# Antibody mutations at the ArsD interface

The target is the arsenical resistance operon trans-acting repressor ArsD from Escherichia coli: MKMLTVFDPAMCCSTGVCGSDVDQVLVNFSADVQWLKGRGVQIERYNLAHEPMSFVENEKAKAFLEASGAEGLPLLLLDGETVMAGRYPKRAELARWFGIPLEKVGLASTSCCGGKTSCC

The starting antibody Fv, numbered sequentially along each chain, is: VH: QITLKESGPTLVKPTQTLTLTCTVSGFSHVRLDDHWIRQPPGKALEWLGVIVVTDYTYYNAAFMSRLTITKDNSKNQVVLTMNNMDPVDTATYYCAREAAGISFLVYWGQGTLVTVSS VL: DIQMTQSPSSLSASVGDRVTITCKASQDIEDLLAWYQQKPGKAPKLLIYDATSRFTGVPDRFSGSGYGTDFTFTISSLQPEDIATYFCQQNYDSRVTFGQGTKLEIK

This is the structural model for those sequences.
């Protein structure tokens, strides 16, 4: 398993810096994405506001929008297979998908320092 | 509508291997984690294991030496194999599936009672 | 393994009462906790997931709260059809565990 593809809803910053309580979920997920990338997981994210063509060009994302509407986002694909919709996974769920031990979450939860390659 | 149904023997002799098949029917475009759970008569639920969408498996430590969970995505089947059955393993066995967006057991089979006796 | 300690083990209450069941985890599980209802001879049904979210079709009288180690399940006004056994379940560390269950009866 190599690639996680995330189709994000429109209007929120991918980092979660939009000035509302919804931001914390996106902040946490963005940190978890960096944590996964530091462990070699390939991850791509597409924002409906900025990359609408990516949604149309992906058959799963297009069908999902036709069936569930934009309100059903986010949509997550793992190697092209739908694994989650309607919310973001927690770090524990992501770790389970990739066989990664879940330890030291408190220290690594600042996430910008998890891989030491970049700050969030 | 997604449904799950357990199939396999209802009576097993001590020391034999139990094989149960969970067949998933209905419309689903999402591959999801599948679990096996059992419940001895009148007792609490006991989780046996899970096969994750990435084919990783995790087992209850008490049973992991005797358990194997496999799946066949072409047939929408999840198979539990449990070696060396003993009368204390008599229970109702359930398969269950998570839902997209919910990492908990949304879809349950009706369960199958497996009795282990001579 | 993460132990889930559920209390009380049994409970008797009247129609209309507020019912509270607790579940305590042996370590921090964040909000990765669910509550199930099981009626005799039936498979469990999911009521609450992620500690506080009601599953589709679950009546408003059912609610959940908590984070970390201490979790509470509440029925705000008990109905006759709520007679069942209730289980909590964590899914934090890939090895699921259930609470021992709470058997709820109507006086």
């Amino acid at each position: 398993m190599k690639m996680l593809t995330v189709f994000d809803p429109a209007m929120c910053c991918s980092t979660g810096v939009c000035g509302s309580d919804v931001d914390q979920v996106l902040v946490n997920f963005s940190a978890d994405v960096q944590w996964l990338k530091g462990r070699g997981v390939q991850i791509e994210r597409y924002n409906l506001a900025h990359e609408p063509m990516s949604f149309v060009e992906n058959e799963k994302a297009k069908a999902f929008l036709e069936a569930s509407g934009a309100e059903g986002l986010p949509l997550l694909l793992l190697d092209g297979e739908t694994v989650m919709a309607g919310r973001y996974p927690k770090r524990a769920e992501l770790a389970r998908w990739f066989g990664i031990p879940l330890e030291k979450v408190g220290l690594a939860s600042t996430s910008c320092c998890g891989g030491k390659t970049s700050c969030c | 509508q997604i449904t799950l149904k357990e199939s396999g023997p209802t009576l097993v002799k001590p020391t034999q291997t139990l094989t149960l098949t969970c067949t998933v029917s209905g419309f689903s475009h999402v591959r999801l984690d599948d679990h096996w759970i059992r419940q001895p008569p009148g007792k609490a639920l006991e989780w046996l294991g899970v096969i994750v969408v990435t084919d990783y498996t995790y087992y209850n430590a008490a049973f992991m030496s005797r358990l194997t969970i496999t799946k066949d995505n072409s047939k929408n089947q999840v198979v539990l194999t449990m070696n060396n059955m003993d009368p204390v393993d008599t229970a109702t066995y359930y398969c269950a599936r998570e839902a997209a967006g919910i990492s908990f057991l949304v879809y349950w089979g009706q369960g199958t009672l497996v009795t282990v006796s001579s | 393994d993460i132990q889930m300690t559920q209390s009380p083990s049994s409970l008797s209450a009247s129609v209309g009462d507020r019912v509270t069941i607790t579940c305590k985890a042996s370590q921090d599980i964040e909000d990765l906790l669910a509550w199930y209802q099981q009626k005799p001879g039936k498979a469990p049904k999911l009521l609450i997931y992620d500690a506080t979210s009601r599953f589709t079709g679950v009546p408003d009288r059912f609610s959940g709260s908590g984070y970390g180690t201490d979790f509470t399940f509440t029925i705000s006004s008990l109905q006759p059809e709520d007679i069942a056994t209730y289980f909590c379940q964590q899914n934090y560390d890939s090895r699921v565990t259930f609470g021992q269950g709470t058997k709820l009866e109507i006086k």

All structures and binding changes here are computed by a model rather than measured.

## Around the helix bearing ArsD Arg96

What does light p.Asp93Ser do in CDR-L3, where the aspartate has no steady contact with the target? Predicted binding is essentially unchanged, so the starting design stays. The serine forms a backbone hydrogen bond to ArsD Arg96, while heavy Asp33 loses its salt bridge to that arginine. The gain and loss may cancel.

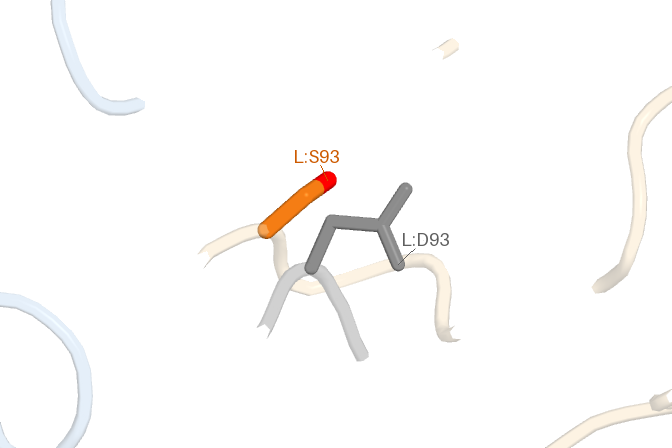
Light p.Asp93Ser, with the old side chain gray and the new one orange; target residues, blue in these close-ups, are too distant to appear here. The close-ups each come from a single predicted structure, whose polar contacts are dashed; the discussion ignores those that don't recur across predictions.

Heavy Tyr58 in CDR-H2 lies against ArsD Arg96 and hydrogen-bonds to its backbone. How does p.Tyr58His compare? Predicted affinity is slightly higher, making this the best design so far. Histidine preserves both interactions with a smaller ring, and the contacts offer no clear reason for its edge.

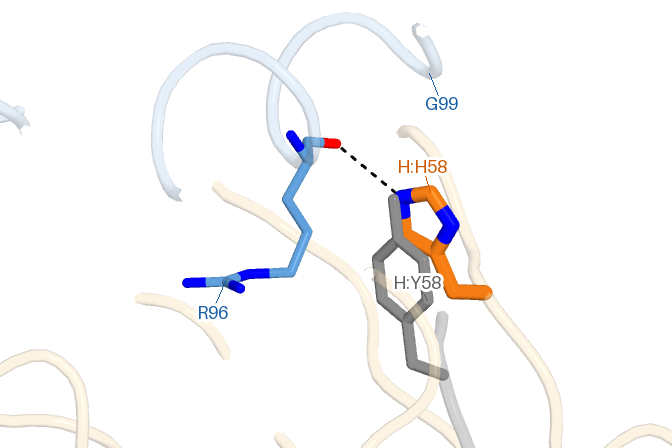
Heavy p.Tyr58His beside ArsD Arg96 and Gly99.

What about light p.Leu32Phe/p.Asp93Ser, where Leu32 in CDR-L1 rests against ArsD Lys90 and Asp93 grazes ArsD Arg96? This design is predicted to bind more tightly, and both mutations carry forward. Phe32 reaches ArsD Ala92 as well as Lys90, Ser93 makes little contact, and light Asp28 gains a salt bridge to ArsD Lys104. Since the serine alone made no difference earlier, the broad aromatic ring is the likelier contributor.

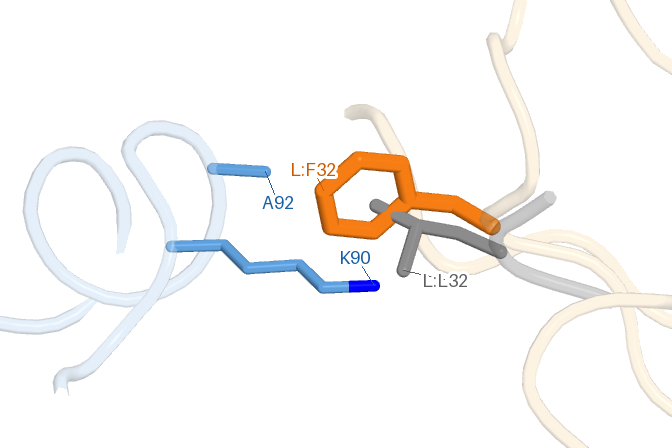
Light p.Leu32Phe with ArsD Lys90 and Ala92.

What happens when heavy p.His58Gln replaces the ring that touches ArsD Arg96 and bonds to its backbone? Predicted affinity falls sharply, and histidine stays. The model cannot place this antibody reliably, so its contacts are unknown. Glutamine can also donate hydrogen bonds, which suggests that the flat ring shared by tyrosine and histidine matters.

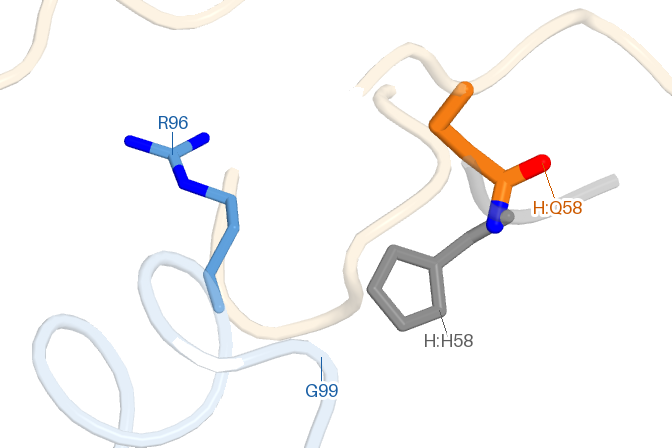
Heavy p.His58Gln near ArsD Arg96 and Gly99.

## The surface around ArsD Trp97

Heavy Thr54 in CDR-H2 touches ArsD Lys2, Leu78 and Trp97, and hydrogen-bonds to the tryptophan's backbone. What does p.Thr54Ile do here? The modelled interaction gets much weaker, and the mutation is dropped. No dependable structure emerges, but isoleucine is larger and has no hydroxyl, so it may both crowd the site and forfeit the hydrogen bond.

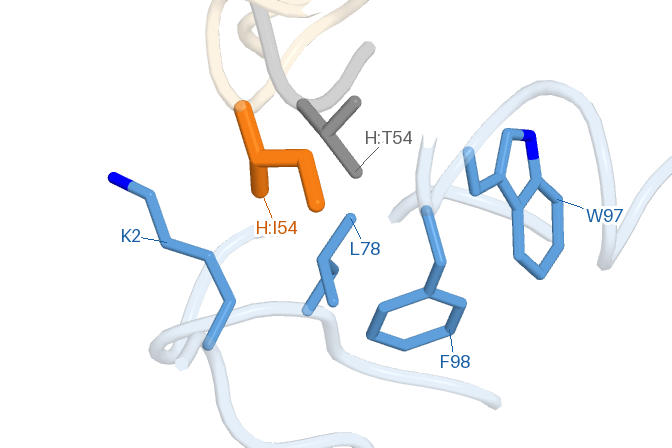
Heavy p.Thr54Ile among ArsD Lys2, Leu78, Trp97 and Phe98.

How does heavy p.Asp33Leu fare in CDR-H1, where the aspartate now only brushes ArsD Arg96 and Trp97? Predicted binding is greatly reduced, so Asp33 remains. Leucine makes equally faint contact, but the antibody shifts: heavy Val30 and Arg31 lose packing against ArsD residues 81 to 83, while heavy Leu32 and Val53 gain some. Aspartate may help position the loop, and its charge probably suits the nearby Arg96.

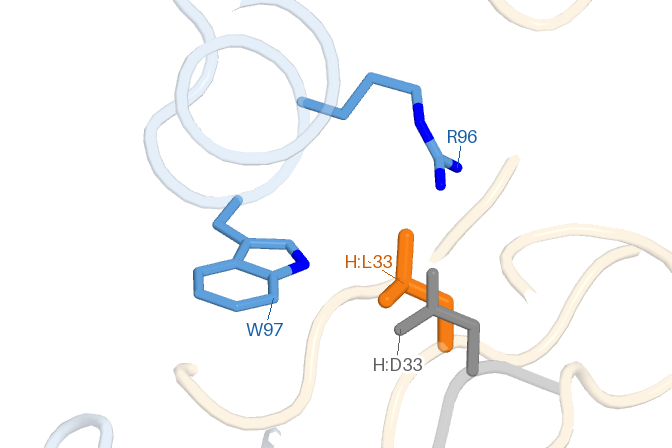
Heavy p.Asp33Leu next to ArsD Arg96 and Trp97.

## ArsD Glu81 to Arg87 and the neighboring surface

Heavy Gly101 in CDR-H3 hydrogen-bonds through its backbone to ArsD Arg87. What is the effect of p.Gly101Ser? Predicted affinity is about the same, and glycine is retained. Serine makes the same bond, consistent with an interaction that needs no particular side chain.

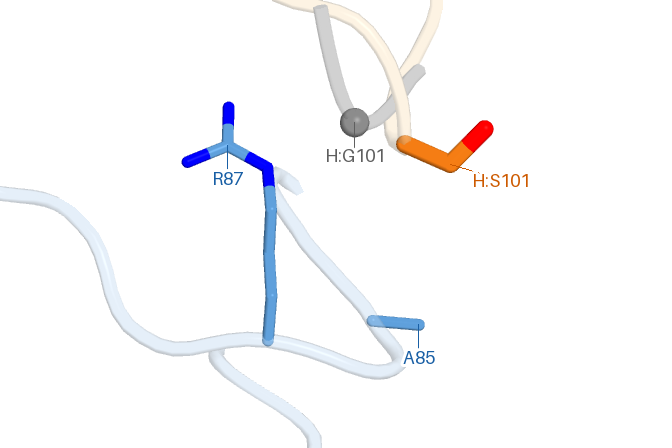
Heavy p.Gly101Ser with ArsD Ala85 and Arg87.

Heavy Arg31 in CDR-H1 lies against ArsD Glu81, forms a salt bridge with it, and bonds backbone to backbone with ArsD Thr82, while heavy Tyr56 touches ArsD Gly99. What comes of p.Arg31Ile/p.Tyr56Arg? Predicted binding is roughly unchanged, and neither mutation is kept. Ile31 gives up the salt bridge but holds the other contacts. Arg56 adds packing and a hydrogen bond to the backbone of ArsD Phe98, and heavy Asp55 pairs with ArsD Lys2. The mutations could each be neutral or could offset one another.

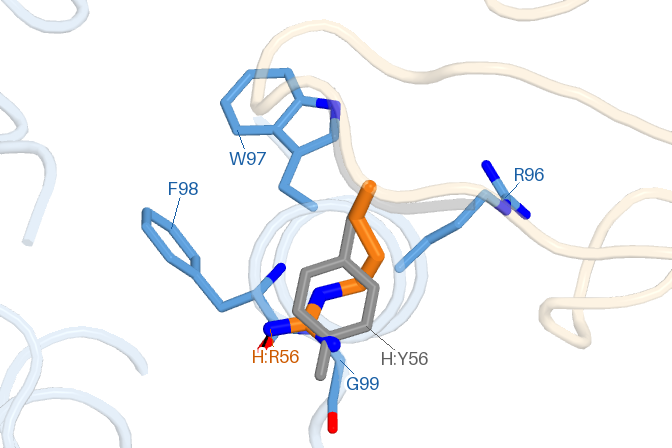
Heavy p.Tyr56Arg alongside ArsD Arg96, Trp97, Phe98 and Gly99.

And heavy p.Arg31Leu alone, replacing the same arginine at ArsD Glu81 and Thr82? Predicted affinity rises markedly, giving the best design so far. Leucine keeps the Glu81 packing and the backbone bond, and also reaches ArsD Val83. Nearby, heavy Val53, Thr54 and Asp55 gain contacts with ArsD Leu78, Phe98 and Lys2, respectively. Those gains also appear in the isoleucine design, so leucine's hydrophobic fit against Val83 is the more plausible explanation, apparently outweighing the lost salt bridge.

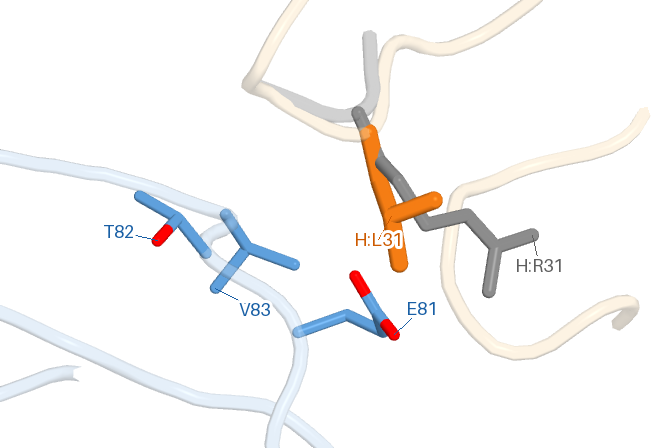
Heavy p.Arg31Leu against ArsD Glu81, Thr82 and Val83.

## The light chain loops and CDR-H1

Light Asp31 forms a salt bridge with ArsD Lys90, and light Ser94 skims ArsD Arg96. How does p.Asp31Glu/p.Ser94Trp perform? It is predicted to bind far more weakly and is set aside. Glutamate preserves the bridge and tryptophan meets ArsD Arg96 and Pro101, but light Asn91 loses its hydrogen bond to Arg96. The bulky indole may disturb CDR-L3, though the two mutations' effects cannot be separated.

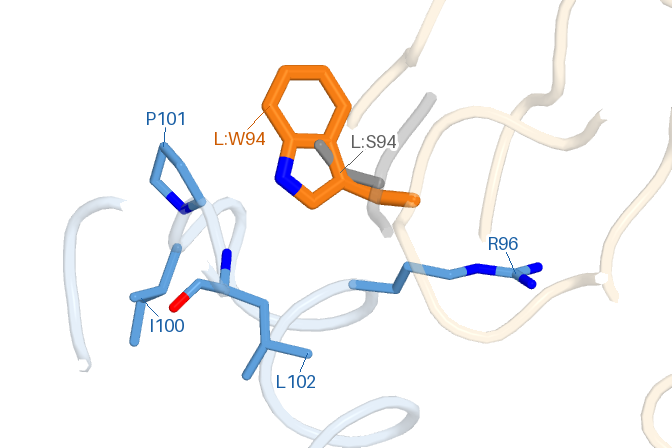
Light p.Ser94Trp with ArsD Arg96, Ile100, Pro101 and Leu102.

What does heavy p.His29Gly change, given the histidine's glancing contact with ArsD Thr82? The modelled interaction is about as strong as before, and His29 stays. Glycine sits at the fringe of ArsD Glu81 and Thr82, and although polar contacts rearrange elsewhere, the side chain here seems to contribute little.

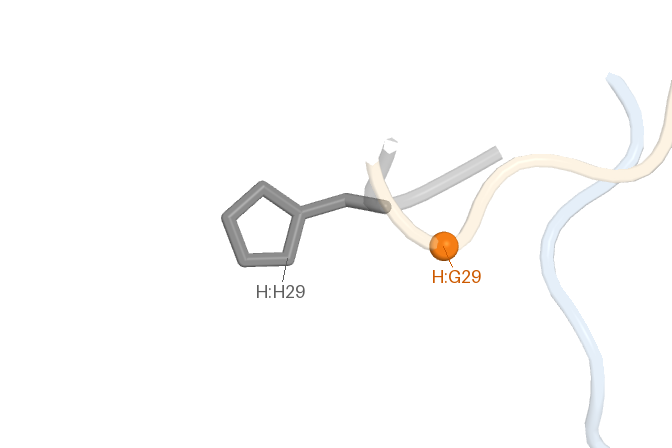
Heavy p.His29Gly, with no target residue near enough to be drawn.

Next door, heavy Val30 leans on ArsD Thr82 and Val83. What follows from p.Val30Ala? Predicted affinity is much lower, so valine is kept. Alanine touches only Thr82, and heavy Asp55 and Glu98 lose their salt bridges to the target. Reduced hydrophobic packing may contribute, but these losses also occur in designs with unchanged predicted binding, so the contacts do not fully explain the drop.

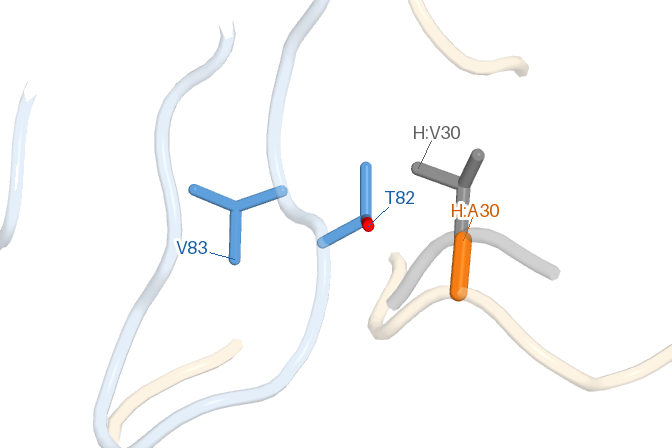
Heavy p.Val30Ala beside ArsD Thr82 and Val83.

How does light p.Tyr92Thr/p.Ser94Gln compare, when Tyr92 covers ArsD Leu102 and Ser94 just reaches ArsD Arg96? Predicted binding is sharply reduced, and neither mutation carries forward. Thr92 only brushes ArsD Ala92 and Leu102, while Gln94 hydrogen-bonds to the backbone of ArsD Ile100. Losing the aromatic ring may be costly, but so may enlarging residue 94, a change shared with the tryptophan design.

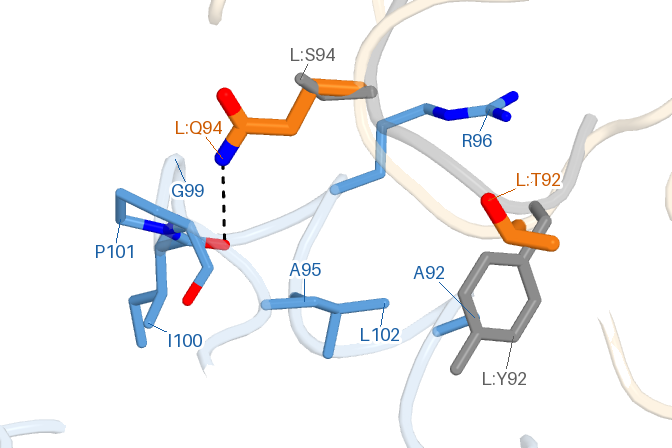
Light p.Tyr92Thr/p.Ser94Gln with ArsD residues including Ala92, Arg96, Ile100 and Leu102.

## The patch around ArsD Val83

Heavy Val53 in CDR-H2 sits among ArsD Leu78, Val83 and Trp97. What happens with p.Val53Met? The modelled interaction gets far weaker, and valine remains. The predicted complex is too uncertain to interpret, but a long, flexible methionine may not fit a space suited to compact valine.

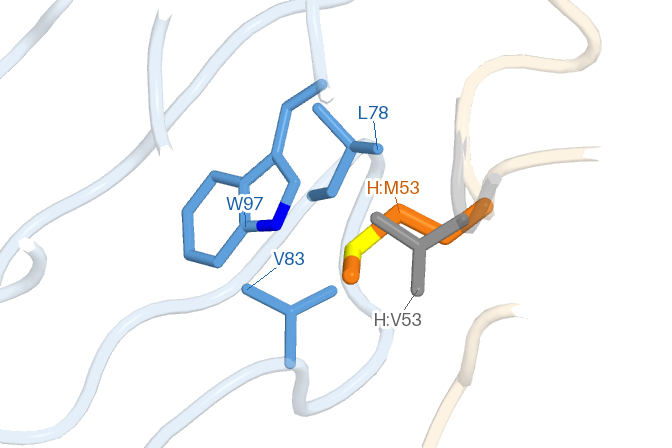
Heavy p.Val53Met among ArsD Leu78, Val83 and Trp97.

What of heavy p.Ala100Leu in CDR-H3, where alanine makes no consistent contact with the target? Predicted binding is improved, and this becomes the best design so far. Leucine stretches across ArsD Thr82, Val83 and Met84. The newly buried surface probably compensates for heavy Val30 leaving Val83 and heavy Glu98 losing its salt bridge to ArsD Arg96.

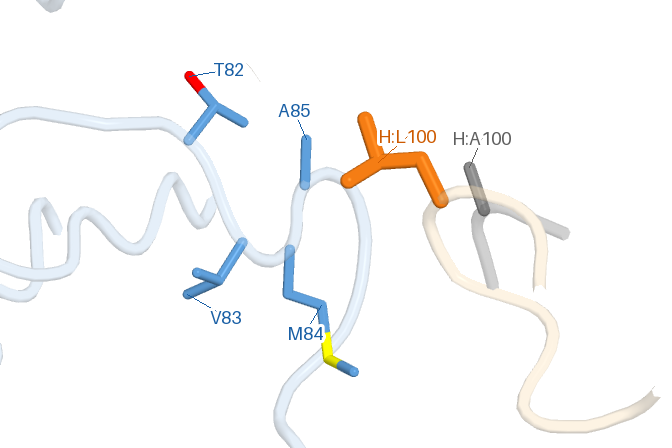
Heavy p.Ala100Leu along ArsD Thr82, Val83, Met84 and Ala85.

Heavy Leu31 contacts ArsD Glu81 and Val83 and bonds to the backbone of ArsD Thr82. How does p.Leu31Asn fare? Predicted affinity falls, so leucine stays. Asparagine keeps the backbone bond but loses the packing. Because it is similar in size yet polar, the result suggests that hydrophobic contact is what counts here.

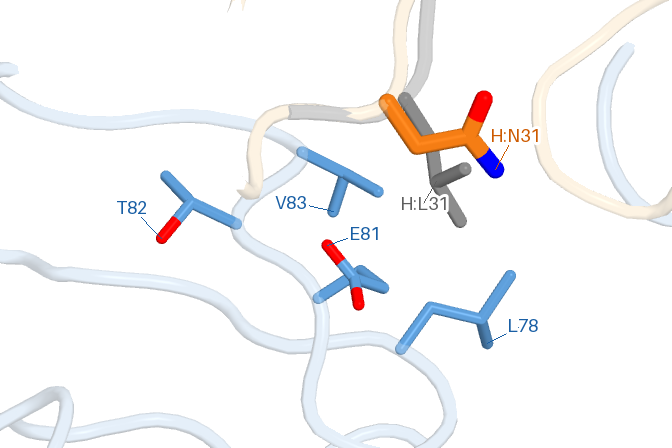
Heavy p.Leu31Asn near ArsD Leu78, Glu81, Thr82 and Val83.

## The whole interface

The best design overall combines heavy p.Arg31Leu/p.Tyr58His/p.Ala100Leu with light p.Leu32Phe/p.Asp93Ser and is predicted to bind far more tightly than the start.

Its sequence is: VH: QITLKESGPTLVKPTQTLTLTCTVSGFSHVLLDDHWIRQPPGKALEWLGVIVVTDYTHYNAAFMSRLTITKDNSKNQVVLTMNNMDPVDTATYYCAREALGISFLVYWGQGTLVTVSS VL: DIQMTQSPSSLSASVGDRVTITCKASQDIEDFLAWYQQKPGKAPKLLIYDATSRFTGVPDRFSGSGYGTDFTFTISSLQPEDIATYFCQQNYSSRVTFGQGTKLEIK

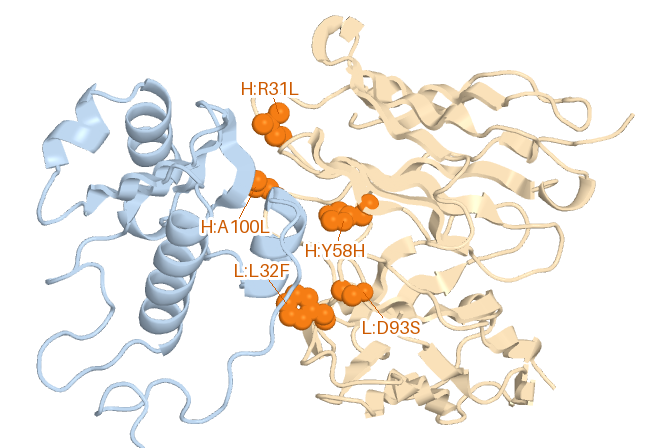
The final complex, with ArsD pale blue, the antibody pale orange and side chains that differ from the start as orange spheres.

The predictions favor well-fitted hydrophobic side chains on and around the ArsD strand from Glu81 to Met84: leucine at heavy 31 and 100, and valine at heavy 30 and 53. Around ArsD Arg96 and Trp97, they favor residues that both pack and hydrogen-bond to the target's backbone, with threonine at heavy 54 and a ring at heavy 58, where histidine narrowly leads tyrosine. On the light chain, aromatic residues at 32 and 92 appear to suit ArsD Lys90, Ala92 and Leu102, although that evidence comes from paired mutations.

The predictions argue against alanine at heavy 30, a polar or charged residue at heavy 31, leucine in place of heavy Asp33, and extra bulk at heavy 53 or 54. Less certainly, they favor keeping light 94 small.